A tryptophan sat on a surface loop of the target, just ahead of the Cys-Gly-Pro-Cys motif, offering a broad aromatic face to any partner. The target was a thioredoxin from the Terrabacteria group, and the binder was a helical miniprotein of 71 residues.

Target sequence: MTDPEKSSATIEVSDASFSTEVLSSNKPVLVDFWATWCGPCKMVAPVLEEIATERADSLTVAKLDVDANPETARNFQVVSIPTMILFKDGEPVKRIVGAKGKAALLRELSDAVPNLG

Starting binder sequence: DRELTRLVLEWLRENIEEIAKAIKNEAILRRFRSWHLAFGRQVLESEEDRRDFEEQFEEIYEKVKELVRRR

The predicted pose of the binder on its target:
């Protein structure tokens, strides 16, 4: 199985790894809930790669496929995609619903992630 | 935003087979349809634009549905 961190700045997380990779993380983690069939999710993906690369010191960007990982999507009440949830110290602190551009995403995150922008 | 919906429709048209392969069951097929219809209504402001998007999406949806159910 290919490590999702091998060829991109974002990490892939699952129902099995969520606690370790997101909830126990020392950095804020922005989790993108997506699915392969979701058009707007595809429009957001390159934006998230840019943020992940440019802000690696301040933020981890994770992606979770809701079709493969329905337990986490249900636990955090993700009922539409794309939805991005920012986790800080194991708690969901920001929810961003719908496709957004880079500037809009950074603006939304700046309240909760110091030195982001 | 008409540009965003245009890009979404373009991507959907270009990837019908990949999308159909990703849709594993009828529940996911229903979410594929309902989410994109809701997306169009949310981002477009005029009823004319909404109807245009919905017509184009429904054409794509029918092709995806046919491929999903053919298996």
């Amino acid at each position: 199985m290919t490590d999702p961190e091998k060829s991109s700045a974002t990490i892939e997380v699952s129902d099995a790894s969520f606690s370790t990779e997101v909830l126990s993380s020392n950095k804020p983690v922005l989790v993108d809930f997506w699915a392969t069939w979701c058009g707007p999710c595809k429009m957001v993906a390159p934006v998230l790669e840019e943020i992940a690369t440019e802000r690696a010191d301040s933020l981890t960007v994770a992606k979770l496929d809701v079709d493969a990982n329905p337990e986490t999507a249900r636990n955090f009440q993700v009922v539409s995609i794309p939805t991005m949830i920012l986790f800080k110290d194991g708690e969901p602190v920001k929810r961003i619903v719908g496709a957004k551009g880079k500037a809009a995403l950074l603006r939304e995150l700046s309240d909760a992630v110091p030195n982001l922008g | 935003d008409r540009e965003l919906t245009r890009l979404v429709l373009e991507w959907l048209r270009e990837n019908i087979e990949e999308i159909a392969k990703a849709i594993k069951n009828e529940a996911i097929l229903r979410r594929f349809r309902s989410w994109h219809l809701a997306f169009g209504r949310q981002v477009l402001e005029s009823e004319e634009d909404r109807r245009d998007f919905e017509e184009q999406f429904e054409e794509i949806y029918e092709k995806v549905k046919e491929l999903v159910r053919r298996r």

All structures and outcomes here were computed by comparing predicted complexes, and none was measured.

That tryptophan, the target's W37, was surrounded by the binder's I19, I23, I28, R31, F32, W35 and H36. From the binder's first helix, L4, V8 and W11 covered the target's helical stretch of G39, P40, K42 and M43. From its second, W35 and H36 hydrogen-bonded to the target backbone at I81 and G39 respectively, and R31 formed a salt bridge with the target's D67. Each mutant was built on the best design so far, the incumbent, and every substitution was in the binder.

The first mutant was L7R/A38L. L7 had only grazed the target's M43, and A38 had no steady partner. The prediction placed this mutant far above the starting design, and it became the incumbent. R7 now lay against M43, and L38 brushed the target's S80. The binder's W35 gained contact with the target's V79 and a hydrogen bond to its backbone, while the R31 salt bridge disappeared. Both larger side chains may have extended the interface, but their shares could not be separated.

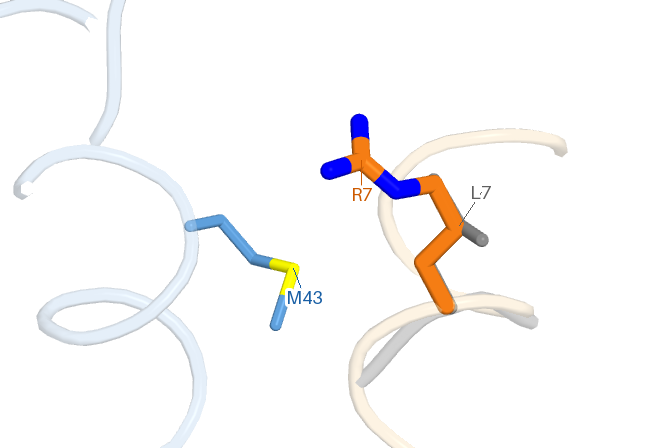
L7R beside the target's M43, with the old side chain gray, the new one orange and target residues blue. In every panel, a dashed line is a polar contact in that particular model; the discussion ignores those that don't recur across predictions.

Q42M changed a second-helix glutamine that had no consistent contact with the target. The model indicated impaired binding. Methionine found no steady partner either, so the contacts offered no explanation.

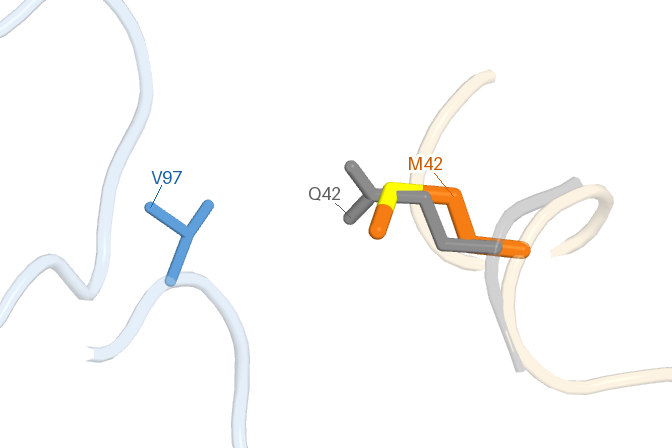
Q42M, shown with the target's V97.

V8F/W11E altered neighboring turns of the first helix. V8 had rested on the target's G39 and P40, and W11 on its W37, G39, K42 and M43. Versus the incumbent, the mutant was predicted to bind far worse, and it could not be placed reliably on the target. Phenylalanine may have crowded a tight spot, glutamate may have been a poor cover for a largely nonpolar patch, or both.

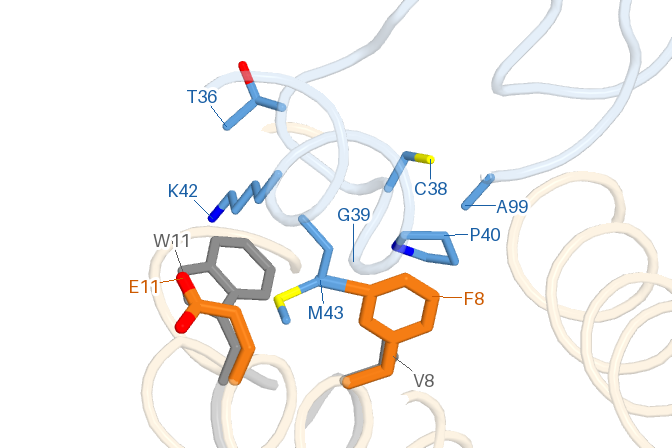
V8F/W11E with the target's T36, C38, G39, P40, K42, M43 and A99.

In I28Q/W35S, the outgoing isoleucine had touched the target's W37 and D67. The tryptophan had spanned the target's W37, V79, S80 and I81, bonding to the V79 backbone. This mutant was modelled as a weaker binder. Q28 hydrogen-bonded to D67 and S35 to the I81 backbone, and the binder's R31 reached the backbone of the target's V78. Neither new residue packed against W37, however, and the added hydrogen bonds apparently did not repay the lost surface.

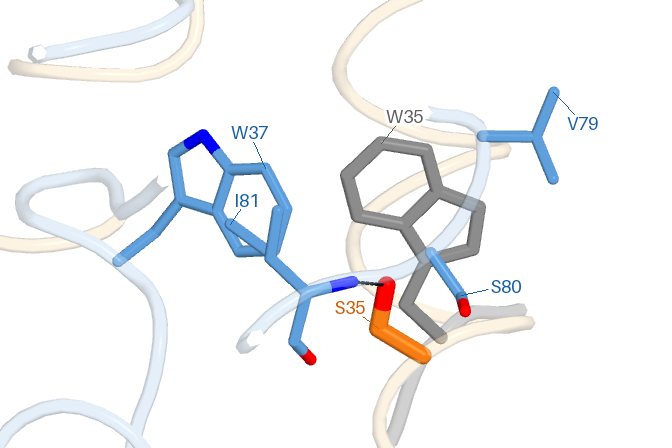
W35S with the target's W37, V79, S80 and I81.

W11F, made alone, shrank the aromatic ring that lay across the target's W37, G39, K42 and M43. The prediction was that it weakened binding greatly. F11 kept the helical contacts but fell short of W37, and the binder's W35 lost its hydrogen bond to the target's V79. Aromatic character was evidently not enough, and the full breadth of the indole probably mattered.

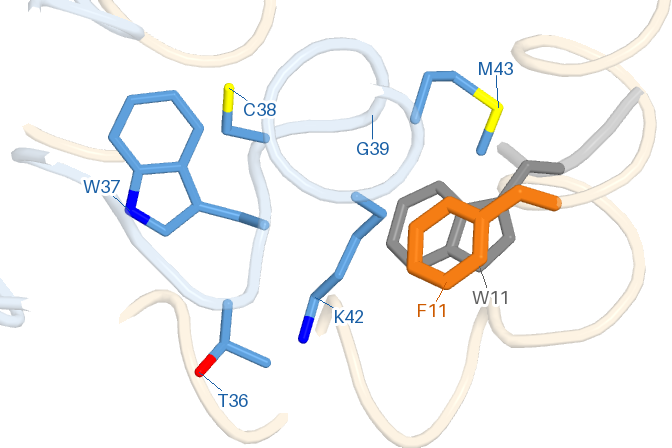
W11F with the target's T36, W37, C38, G39, K42 and M43.

L4F replaced a leucine near the binder's N terminus that leaned on the target's M43. With it introduced, the computed complex was weaker. F4 retained M43 and also reached the target's A99, so an extra contact was no guarantee of improvement. The rigid ring may have fitted the methionine less well than leucine had.

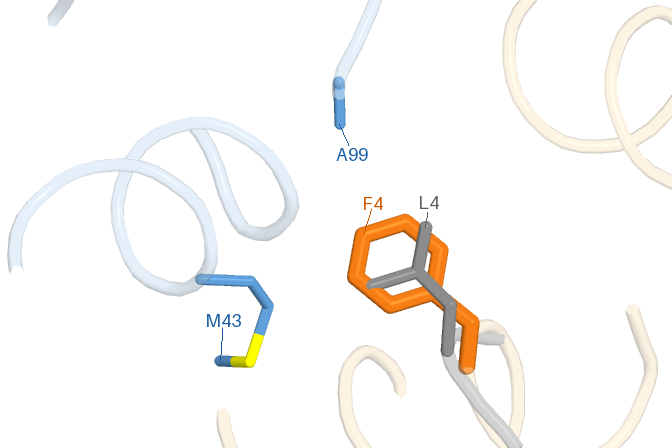
L4F with the target's M43 and A99.

R7K/L12M exchanged the arginine lying on the target's M43 and a leucine that skimmed its W37 and G39. The calculation put this mutant below the incumbent. K7 made only slight contact with M43, M12 grazed G39 but not W37, and the bond from the binder's W35 to the target's V79 was lost. Charge and hydrophobicity had been conserved, which suggested a problem of shape at one position or both.

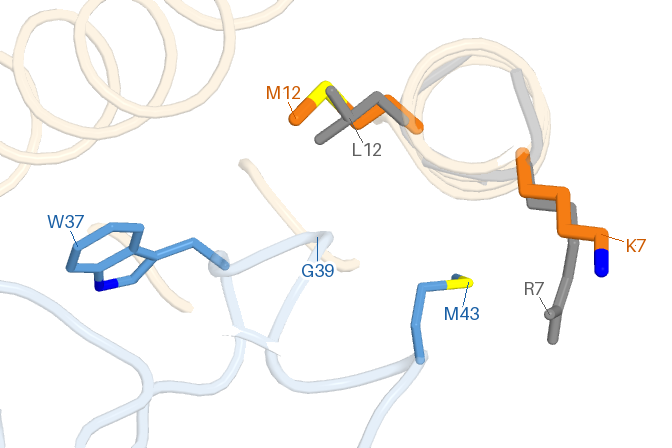
R7K/L12M with the target's W37, G39 and M43.

R7I put a branched hydrocarbon in place of the same arginine against the target's M43. The model reported severely impaired binding. I7 still packed against the methionine, so the contacts did not account for the size of the loss.

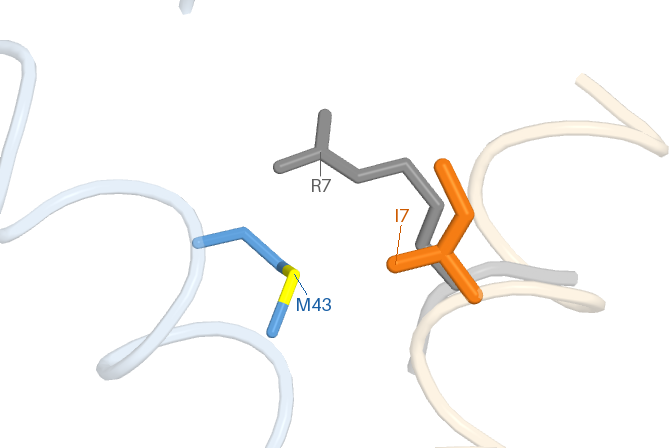
R7I beside the target's M43.

W35D put a small acid in place of the ring that covered the target's W37, V79, S80 and I81 and bonded to the V79 backbone. Versus the incumbent, it was predicted to bind better, and it took over as incumbent. D35 kept contact with W37 and S80 and hydrogen-bonded to the I81 backbone. A carboxylate can accept a strong hydrogen bond from an exposed backbone NH, which plausibly suited this loop. Serine had also bonded to I81, but without the charge or the packing against W37 and S80.

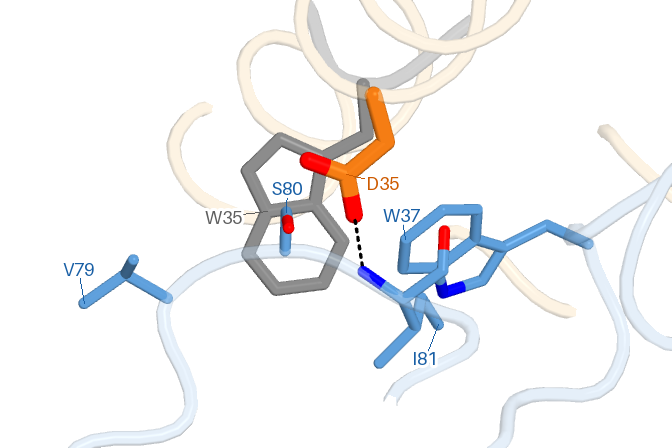
W35D with the target's W37, V79, S80 and I81.

D35F/L38A removed that aspartate, with its bond to the target's I81, and the leucine that brushed the target's S80. The mutant was expected to be a far weaker binder. F35 contacted the target's W37, C38, P40 and I81 but made no hydrogen bond, and A38 had no steady partner. The binder's H36 also lost its packing on C38 and P40. The ring may have intruded on the histidine while leaving the target backbone unsatisfied, though the loss of leucine could have contributed.

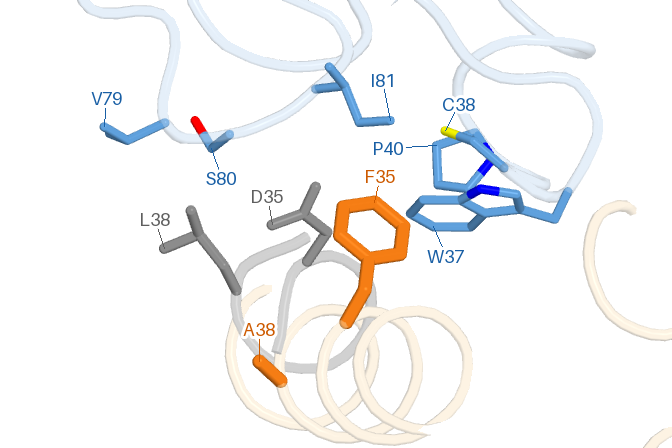
D35F/L38A with the target's W37, C38, P40, V79, S80 and I81.

I19V/I28Q changed two isoleucines that both bordered the target's W37. The forecast was that binding stayed about the same, and the incumbent was kept. V19 still touched W37, while Q28 traded that contact for a hydrogen bond to the target's D67. This tolerance hinted that serine had been the costlier half of I28Q/W35S, although the backgrounds differed.

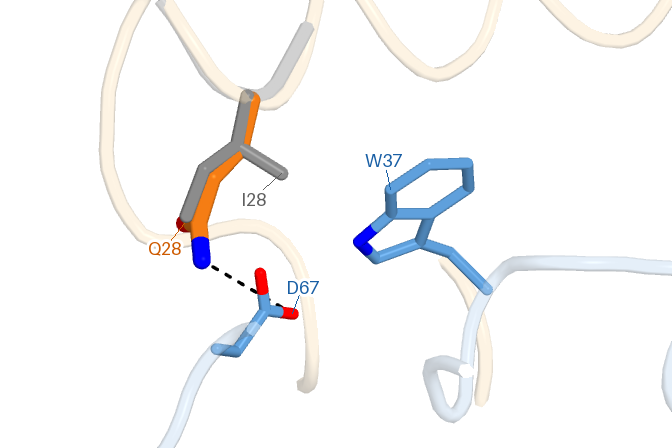
I28Q with the target's W37 and D67.

D35E lengthened by one methylene the acid that touched the target's W37 and S80 and bonded to its I81. The modelled complex was essentially no different, so aspartate stayed. E35 preserved these interactions and added packing against I81. Elsewhere, the binder's W11 regained the target's W37, and H36 slipped off the target's P40. The carboxylate seemed to matter more than its exact reach.

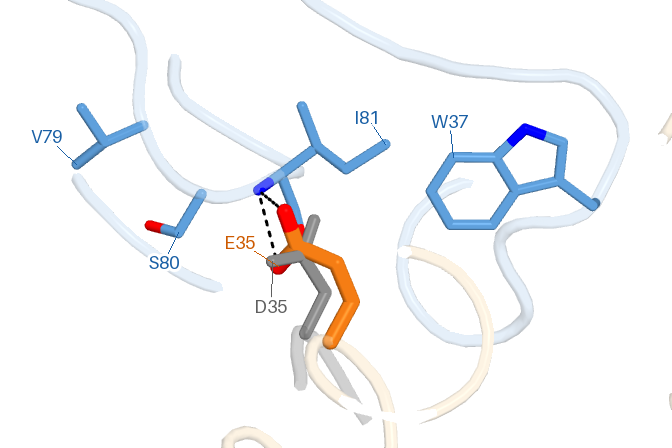
D35E with the target's W37, V79, S80 and I81.

R31I/Q42Y replaced an arginine lying along the target's W37 and a glutamine that by now grazed its V97 and G98. The prediction set the mutant below the incumbent. I31 still touched W37, and Y42 hydrogen-bonded to the target's K100. Arginine can stack its flat, charged end on an indole, which isoleucine cannot. Yet Q42M had also been unfavorable, so either substitution might have been responsible.

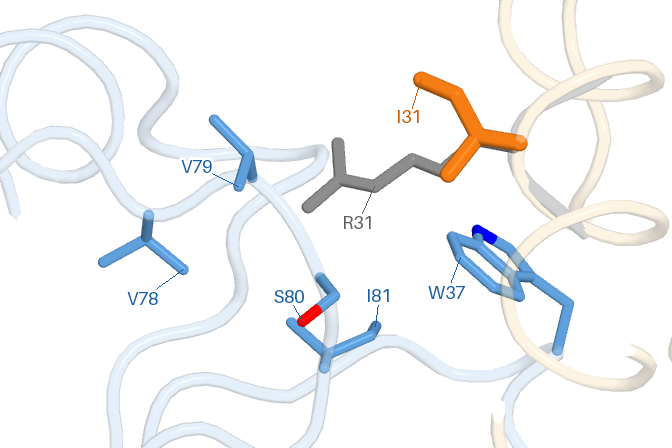
R31I with the target's W37, V78, V79, S80 and I81.

R7V/I23T shortened the arginine on the target's M43 and made polar a loop isoleucine that met its W37. The model returned roughly unaltered binding, and neither substitution was carried forward. V7 held on to M43, whereas T23 only skimmed W37. The contacts did not explain why valine was tolerated when isoleucine had not been. The background had changed and a second substitution was present, so no simple rule emerged for position 7.

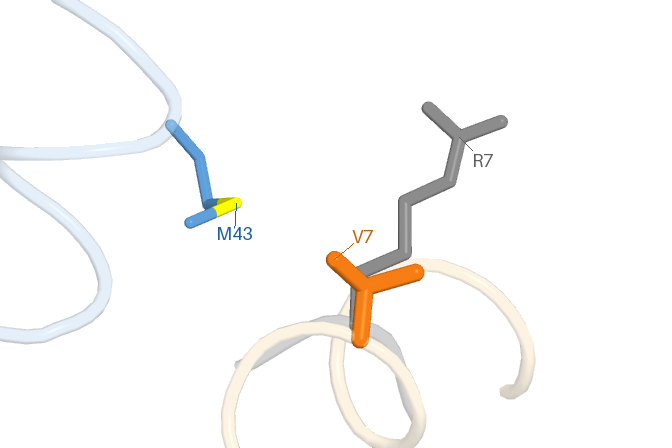
R7V beside the target's M43.

H36F replaced the histidine that nestled against the target's W37, C38 and P40 and hydrogen-bonded to its G39 backbone. Versus the incumbent, the mutant was predicted to bind far worse, and no trustworthy arrangement of the complex emerged. Phenylalanine is somewhat larger and has no ring nitrogens, so it probably could neither fit as closely nor supply the hydrogen bond.

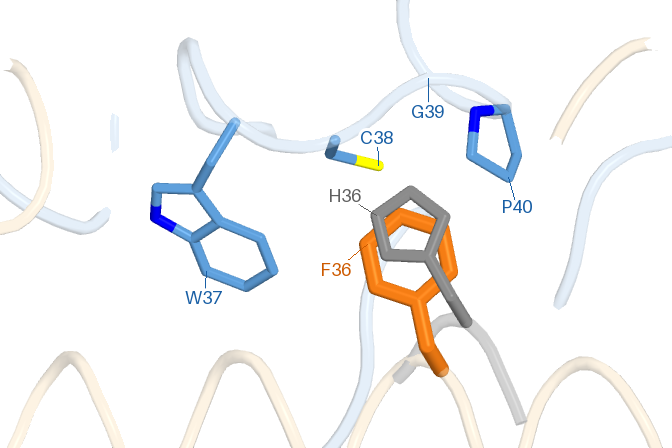
H36F with the target's W37, C38, G39 and P40.

L4M/L12H changed the leucine on the target's M43 and the one lightly touching its W37 and G39. It was computed to be a much weaker binder. M4 left M43 and merely brushed the target's A99, while H12 made glancing contact with W37, G39 and P40. Lost cover on the methionine could have been the cause, as could a polar ring in a nonpolar position.

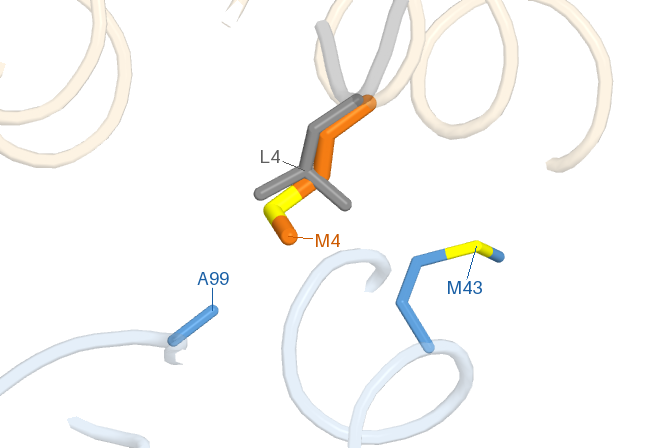
L4M with the target's M43 and A99.

F32I exchanged a ring that packed against the target's W37 for a smaller aliphatic side chain. The expectation from the model was that it weakened binding. I32 still reached W37, but the binder's I23 no longer did. The phenylalanine had probably both contacted the tryptophan and organized the residues around it.

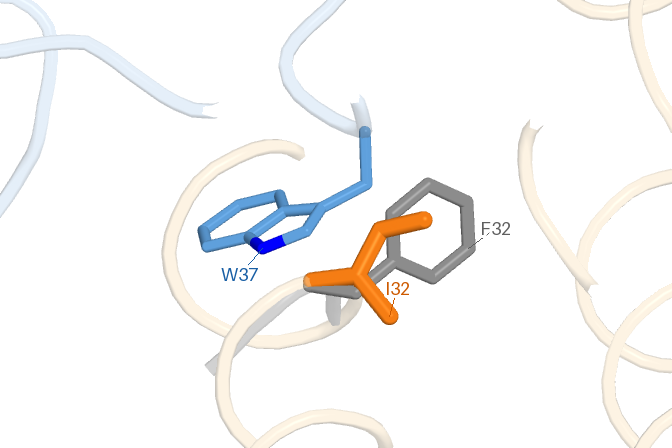
F32I beside the target's W37.

I19V/E66A combined the trimming of an isoleucine on the target's W37 with removal of a third-helix glutamate that had no steady target contact. With both introduced, the predicted complex was about as tight as before, and the incumbent stood. V19 kept its contact and A66 made none. As in the earlier mutant with valine here, the missing methyl group appeared dispensable.

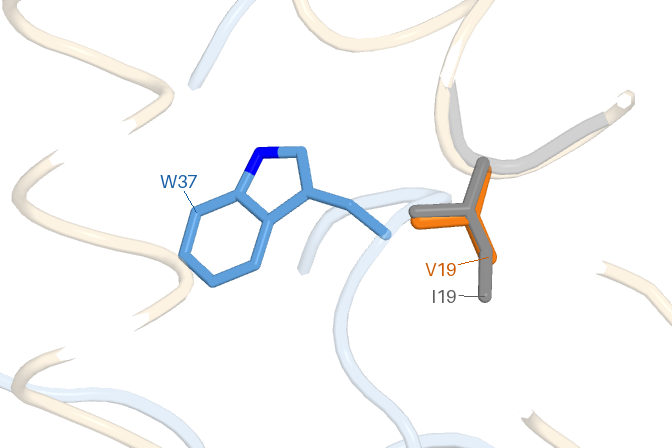
I19V beside the target's W37.

The best design overall was L7R/W35D/A38L, which had a confidently modelled interface and was predicted to bind far better than the start.

Final binder sequence: DRELTRRVLEWLRENIEEIAKAIKNEAILRRFRSDHLLFGRQVLESEEDRRDFEEQFEEIYEKVKELVRRR

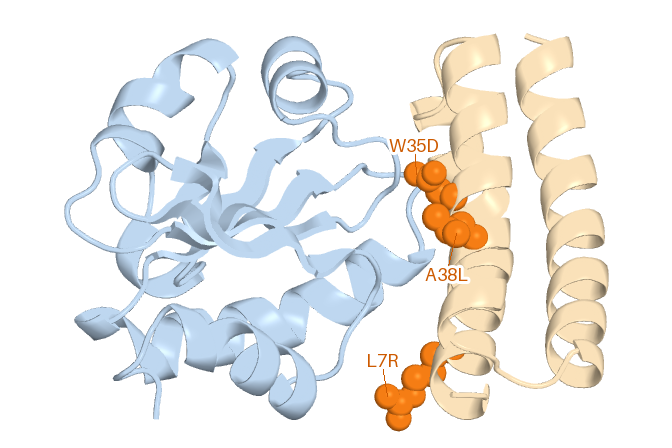
The whole final complex, with the target pale blue, the binder pale orange and the side chains that differ from the start as orange spheres.

The predictions favored a binder that enclosed the target's W37 and paired with the exposed backbone nearby. On the binder's second helix, that meant phenylalanine at 32, histidine at 36 to bond with the target's G39, and aspartate or glutamate at 35 to bond with the target's I81. The rim around W37 seemed more forgiving, accepting valine at 19, threonine at 23 and glutamine at 28 within double mutants.

Over the target's G39 to M43 stretch, the predictions favored tryptophan at binder position 11 and leucine at 4. Arginine at 7 and leucine at 38 were favored as a pair, and V8, L12 and R31 were best retained, though none of these three was tested alone. The changes to avoid were phenylalanine at 4, 11 or 36, isoleucine at 7 or 32, methionine at 42, and probably a side chain at 35 that could not hydrogen-bond. New contacts toward the target's D67, A99 or K100 brought no predicted gain in the mutants that made them.